# Residue replacements in a minibinder against a Pseudomonas DUF551 protein

The target was a DUF551 domain-containing protein from Pseudomonas.

Target sequence: MGWIKTSDRLPRAGAEVQCRLKHFNTKGVLEHRLVKVEEDDCSWRTADDHSEISYDWDVVEWYEETDQDAPNQ

Starting minibinder sequence: NPPPPSEADVRRAVRLLRERRTARYRVPFPSGNWIEAELILVGPVLSIQAVREGGRPSAAERRLIRAHVRLLAERILAALEAQ

Modelled complex:
């Protein structure tokens, strides 16, 4: 489907999604695979090792795929 | 909310970052809980990571710490650039 701004809508808790992160002062951008821990605006963990996101980076966008809910879970 | 970072906090952090490239900063909350962040300066980039906490800070307190630490970091960067 496309990139969604975290300010507009968040993924459901438990979702593993590709994210864009923006550094607060350099404005550098990174992409990283994250898991949404809770349905709030700040609870993210890295998908690979479940690390917290350091305070100097903001998760600004996430990618919503069209068949994200298709698999049996 | 925790009070904003003091000028003394900023001066101490700037001094340590210039001398050692790392500084620790503790944010106390009115509840008695606290979170301690480590600031690390690599070239022009300031990274900020939580390293310790006390009292099991709530989700609301964790949300407040990002804004608080951002205020500190912005003042640190301004002071470093004024050199």
């Amino acid at each position: 489907m496309g990139w969604i701004k975290t300010s507009d809508r968040l993924p459901r808790a438990g979702a593993e999604v590709q994210c864009r992160l923006k550094h607060f002062n350099t404005k550098g951008v990174l992409e990283h695979r994250l898991v949404k821990v809770e349905e709030d605006d700040c609870s993210w963990r890295t998908a690979d090792d479940h690390s917290e996101i350091s305070y100097d980076w903001d998760v600004v966008e996430w990618y919503e795929e069209t068949d994200q809910d298709a698999p049996n879970q | 909310n925790p009070p904003p970072p003091s000028e003394a906090d900023v001066r101490r952090a700037v001094r340590l970052l210039r001398e050692r490239r790392t500084a620790r900063y503790r944010v106390p909350f009115p509840s008695g809980n606290w979170i301690e962040a480590e600031l690390i300066l690599v070239g022009p980039v300031l990274s900020i990571q939580a390293v310790r906490e006390g009292g099991r800070p709530s989700a609301a307190e964790r949300r407040l710490i990002r804004a608080h630490v951002r205020l500190l970091a912005e003042r640190i960067l301004a002071a470093l650039e004024a050199q």

All structures and outcomes described here were predicted computationally, and none was tested by experiment.

## R70W

R70, in helix 2 of the binder, lay against target F24, hydrogen-bonded to the Y55 backbone and formed a salt bridge with D58. Calculations indicated that R70W disfavored complex formation, so the starting sequence remained the working design. The variant could not be placed reliably on the target. Tryptophan cannot form the salt bridge, and its rigid ring probably fitted poorly in place of a flexible chain.

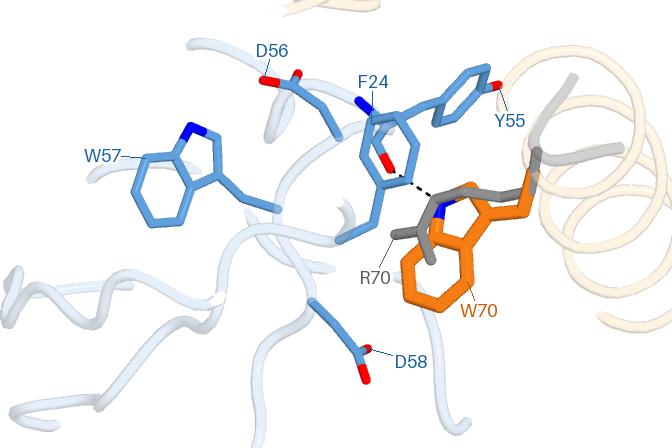
R70W with target F24, Y55 and D58, showing the old side chain in gray, the new one in orange and target residues in blue. The close-ups each come from a single predicted structure, whose polar contacts are dashed; some don't hold up in repeat predictions, and the text doesn't count them.

## I48V

I48, in binder strand 3, contacted target F24, Y55 and D56, and its backbone hydrogen-bonded to Y55 and D56. In the I48V variant, predicted binding was about as strong as in the working design, and I48 was retained. Valine kept the backbone bonds but packed only against Y55. Elsewhere, binder R66 lost a bond to the target Y55 backbone, while binder R62 gained a salt bridge with target E52 that may have offset the losses.

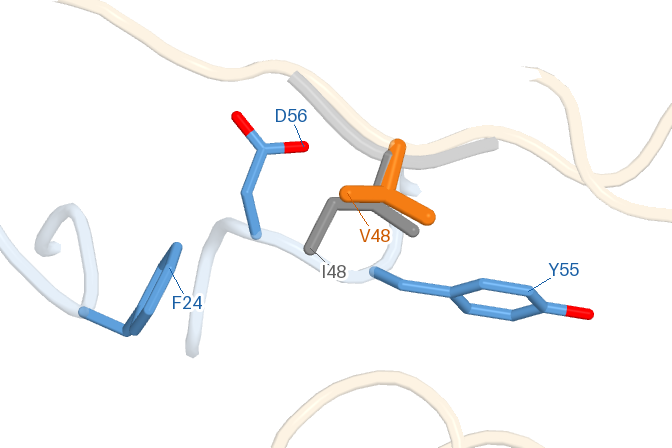
I48V with target F24, Y55 and D56.

## Q49H

Q49, in binder strand 3, only grazed target S54. Relative to the working design, Q49H gave a roughly equivalent predicted binder and was not adopted. Histidine rested more fully against S54, but added contact with this small polar residue apparently contributed little.

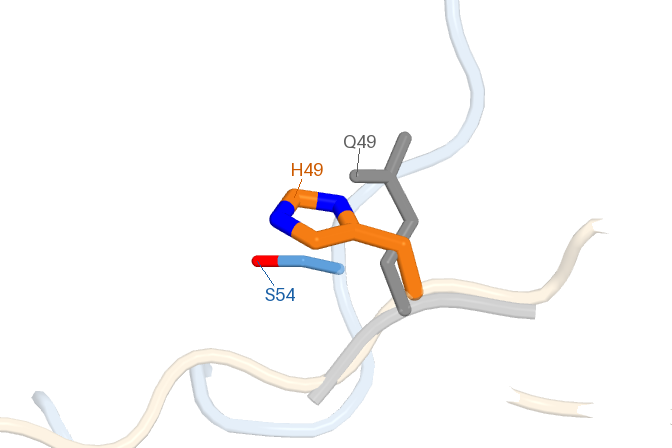
Q49H beside target S54.

## A50P

A50, in binder strand 3, sat against target Y55. Computationally, the binder carrying A50P bound more favorably than the working design and took its place. Proline contacted target E52 as well as Y55. Binder I35 also reached Y55 and binder R62 paired with E52, although binder R66 and A73 lost some contacts. The proline ring may have helped by adding nonpolar surface and restraining the backbone.

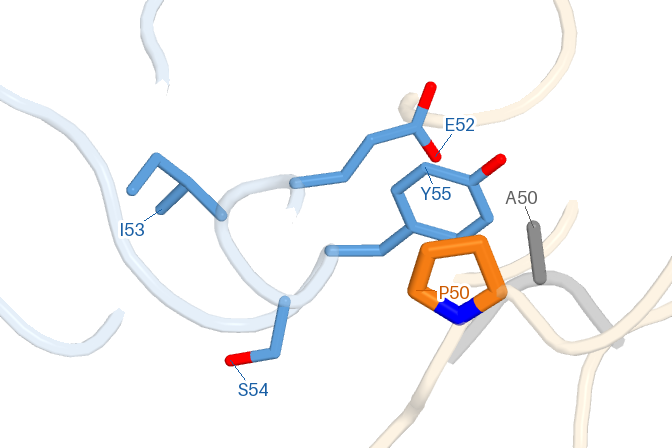
A50P with target E52, I53, S54 and Y55.

## P50V

P50V exchanged the proline lying against target E52 and Y55 for a branched side chain. In this variant, predicted recognition of the target was much poorer, and P50 stayed. Valine touched Y55 but not E52, and binder A37 lost its contact with Y55, while binder A73 regained target F24. Proline's shape, more than hydrophobicity alone, therefore seemed to matter.

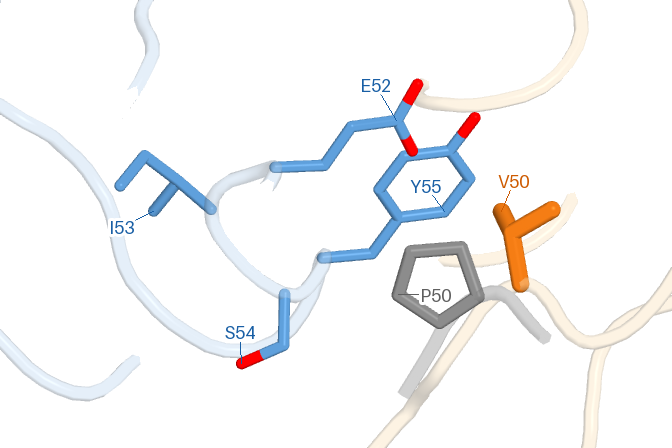
P50V with target E52, I53, S54 and Y55.

## R66W

R66, in binder helix 2, leaned on target Y55, hydrogen-bonded to the W57 backbone and formed a salt bridge with D58. In the R66W variant, modelled recognition was far poorer than in the working design, which was kept. Tryptophan lay against target C42 and Y55 without making the polar interactions, and binder contacts around target F24 shifted. Aromatic packing apparently could not substitute for arginine's charged, hydrogen-bonding tip.

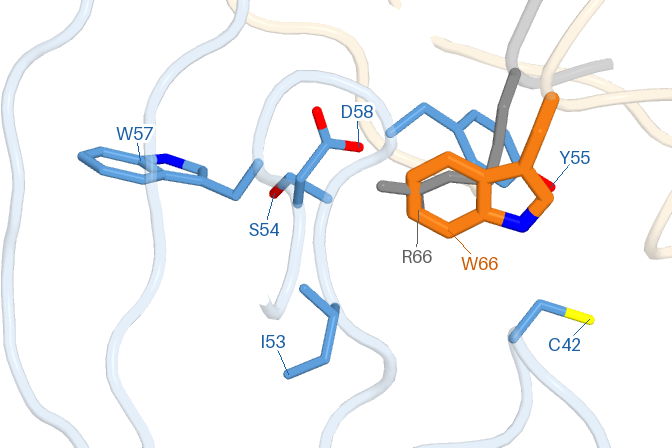
R66W with target C42, Y55, W57 and D58.

## I48R

I48R introduced a positive charge where binder I48 met target F24, Y55 and D56. According to the calculations, the replacement strongly disfavored complex formation, and it was discarded. No dependable bound structure emerged. A likely cause was the cost of partly burying a long, charged side chain beside the target's aromatic rings.

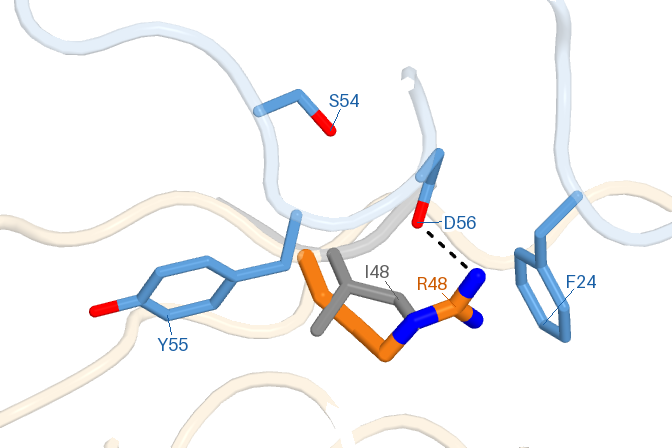
I48R with target F24, S54, Y55 and D56.

## R18L, I48L and A73G

This variant combined R18L, I48L and A73G. In the binder, R18 in helix 1 had no persistent target contact, I48 adjoined target F24, Y55 and D56, and A73 in helix 2 only brushed F24. The computed association was stronger than in the working design, and all three replacements were carried forward.

L48 preserved the isoleucine's contacts, L18 stayed clear of the target and G73 remained marginal. Binder L46 gained contact with target F24 and backbone hydrogen bonds to H23 and N25. Binder E53 no longer lay near the like-charged target E52, though binder I35 lost target Y55 and binder R66 lost its salt bridge. Strand 3 may have seated better, but no single replacement could be credited.

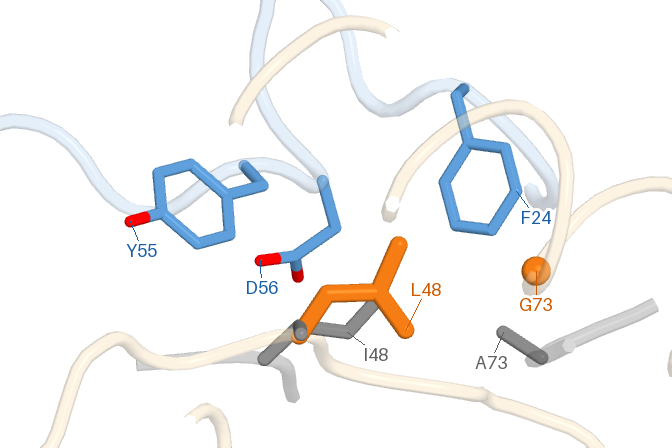
I48L and A73G with target F24, Y55 and D56.

## L46Y

L46, in binder strand 3, touched target F24 and bonded through its backbone to H23 and N25. Relative to the working design, L46Y produced a much poorer predicted binder and was set aside. Its position on the target was uncertain. The larger ring may have crowded F24 and pulled the strand out of hydrogen-bonding range.

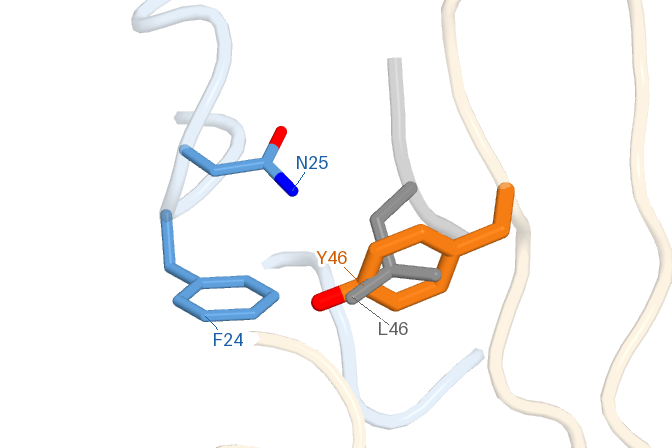
L46Y with target F24 and N25.

## L48R

Binder L48 nestled against target F24, Y55 and D56, with backbone bonds to Y55 and D56. In the calculations, the binder carrying L48R bound unfavorably compared with the working design, so leucine remained. Arginine kept these contacts and added a salt bridge with D56. However, binder L46 lost target H23 and F24, and binder V45 lost target T26. The new charge pair apparently did not compensate for disturbing the neighboring part of the strand.

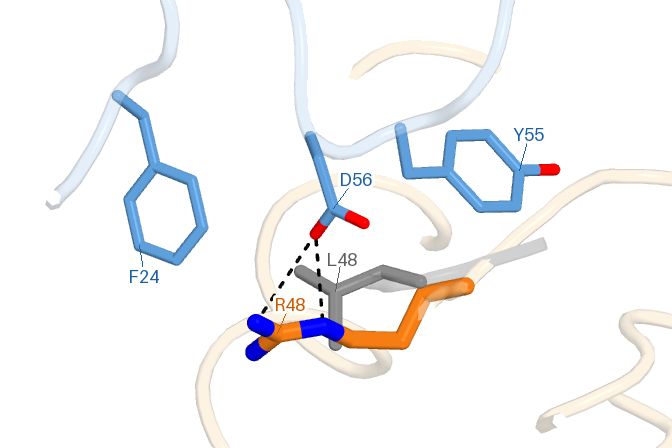
L48R with target F24, Y55 and D56.

## R66M

Binder R66 now hydrogen-bonded to the backbone of target I53, S54 and W57 while lying along Y55. In the R66M variant, computed recognition was much poorer, and arginine was retained. The complex could not be modelled with confidence. Methionine is also long and flexible, but its side chain donates no hydrogen bonds, suggesting that bonding to the target backbone was central to this position.

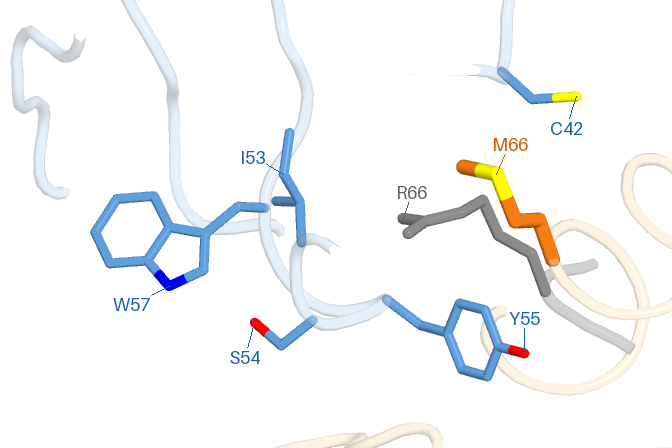
R66M with target I53, S54, Y55 and W57.

## Q49L, R63S and R66Y

Q49L, R63S and R66Y were made together. Binder Q49 skimmed target S54, and binder R63, in helix 2, formed salt bridges with target D40 and D41 and touched C42. Binder R66 engaged target I53, S54, Y55 and W57. Predicted recognition was poorer than in the working design, and none of the replacements was kept.

L49 and S63 made only glancing contacts, while Y66 packed against target I53 and Y55 and bonded only to the I53 backbone. The lost polar interactions of the arginines were a plausible cause, although the individual effects were not separated.

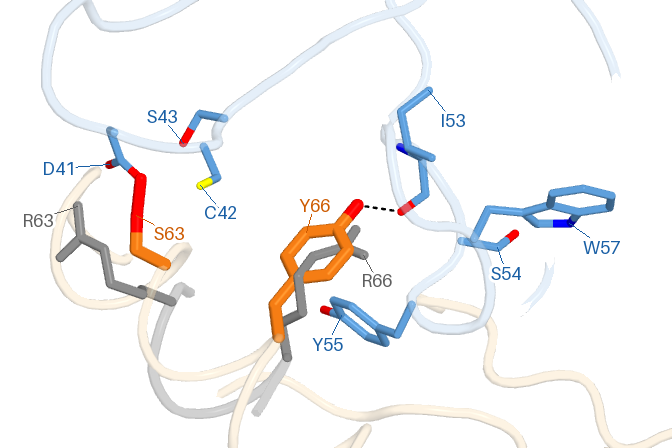
R66Y and R63S with target D41, C42, I53, Y55 and W57.

## R63K

R63K shortened the positive binder side chain that met target D40, D41 and C42. Calculations indicated that it was about neutral toward complex formation, and R63 stayed. Lysine retained the D41 salt bridge and the C42 contact but did not pair with D40. Either basic residue thus appeared adequate at this acidic loop.

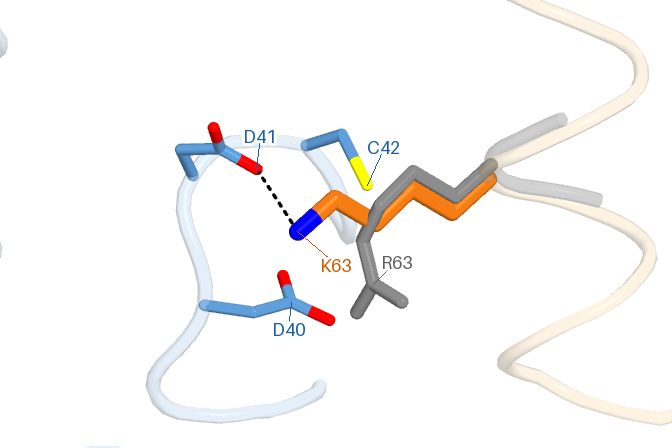
R63K with target D40, D41 and C42.

## L48Y

L48Y placed an aromatic ring where binder L48 contacted target F24, Y55 and D56. Predicted binding was far weaker than in the working design, which remained unchanged. No reliable arrangement of the complex was found. Tyrosine was probably too bulky to fit while the binder strand stayed paired with the target backbone.

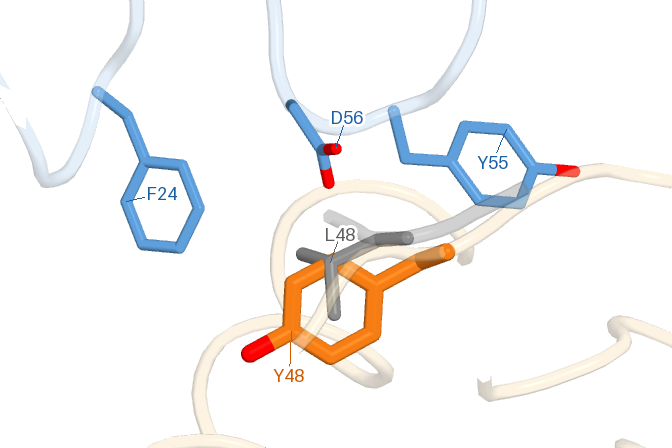
L48Y with target F24, Y55 and D56.

## I65A

I65, in binder helix 2, rested against target Y55. Relative to the working design, I65A yielded a better predicted binder and was adopted. Alanine scarcely reached Y55, and binder E53 came close to the similarly charged target E52. These contacts did not explain the gain, although the smaller side chain may have eased crowding around Y55.

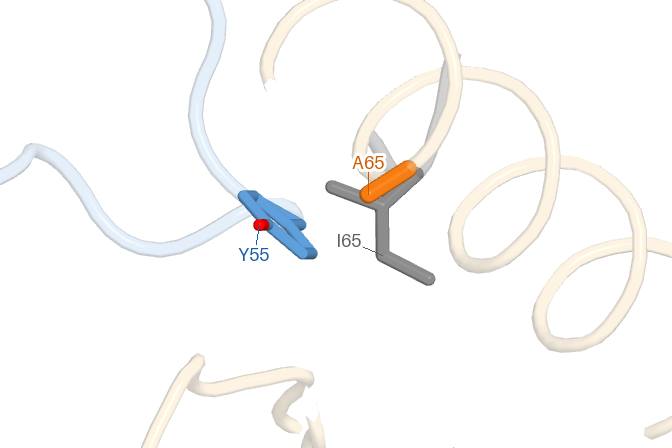
I65A beside target Y55.

## L46F, L48H and Q49N

L46F, L48H and Q49N all altered binder strand 3. Binder L46 had engaged target H23, F24 and N25, binder L48 had contacted target F24, Y55 and D56, and binder Q49 had lightly touched target S54. Computationally, this variant bound far less favorably than the working design and was not retained.

H48 kept the leucine's contacts and added a hydrogen bond to target D56, and N49 bonded to target S54. F46 still touched F24 but lost its backbone bonds, and binder A37, V45 and R70 lost packing contacts. The new polar bonds seemed insufficient to offset a poorer fit, though the loss could not be assigned to one replacement.

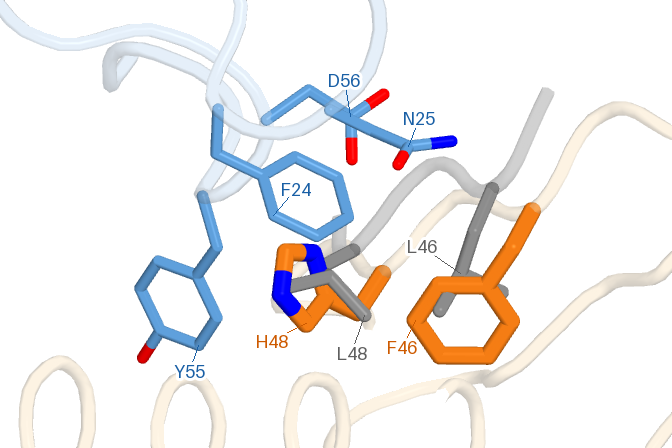
L48H and L46F with target F24, N25, Y55 and D56.

## Final design and target preferences

The best design carried R18L, I48L, A50P, I65A and A73G and was predicted to bind far better than the starting design.

Final sequence: NPPPPSEADVRRAVRLLLERRTARYRVPFPSGNWIEAELILVGPVLSLQPVREGGRPSAAERRLARAHVRLLGERILAALEAQ

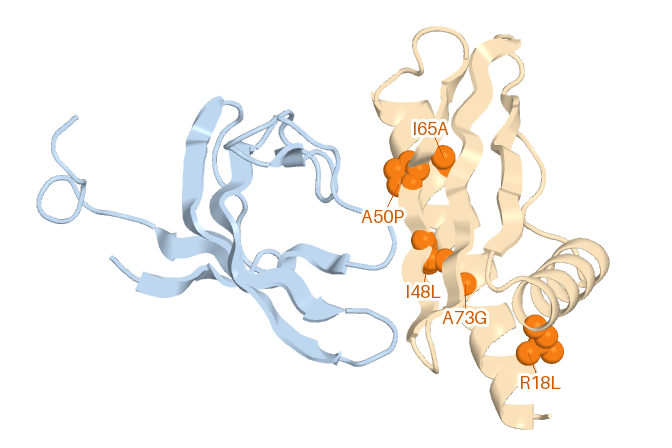
The whole final complex, with the target in pale blue, the binder in pale orange and side chains that differ from the start as orange spheres.

The predictions favored a binder that covered target F24 and Y55 while hydrogen-bonding to the loops that carry them. In binder strand 3, this meant leucine at 46, a moderately sized aliphatic residue at 48 and proline at 50, with the backbone at 46 and 48 bonded to the target. In helix 2, the models favored arginine at 66 for the target backbone, arginine at 70 for target F24, Y55 and D58, and arginine or lysine at 63 for target D41. Alanine was preferred to isoleucine at 65. Binder A37, V45, V69, E74 and L77 supplied further packing but were not varied.

The predictions argued against aromatic replacements at binder positions 46, 48, 66 and 70, and against arginine at 48, valine at 50 and methionine at 66. Preserving the fit of strand 3 appeared more valuable than adding a salt bridge or hydrogen bond to it.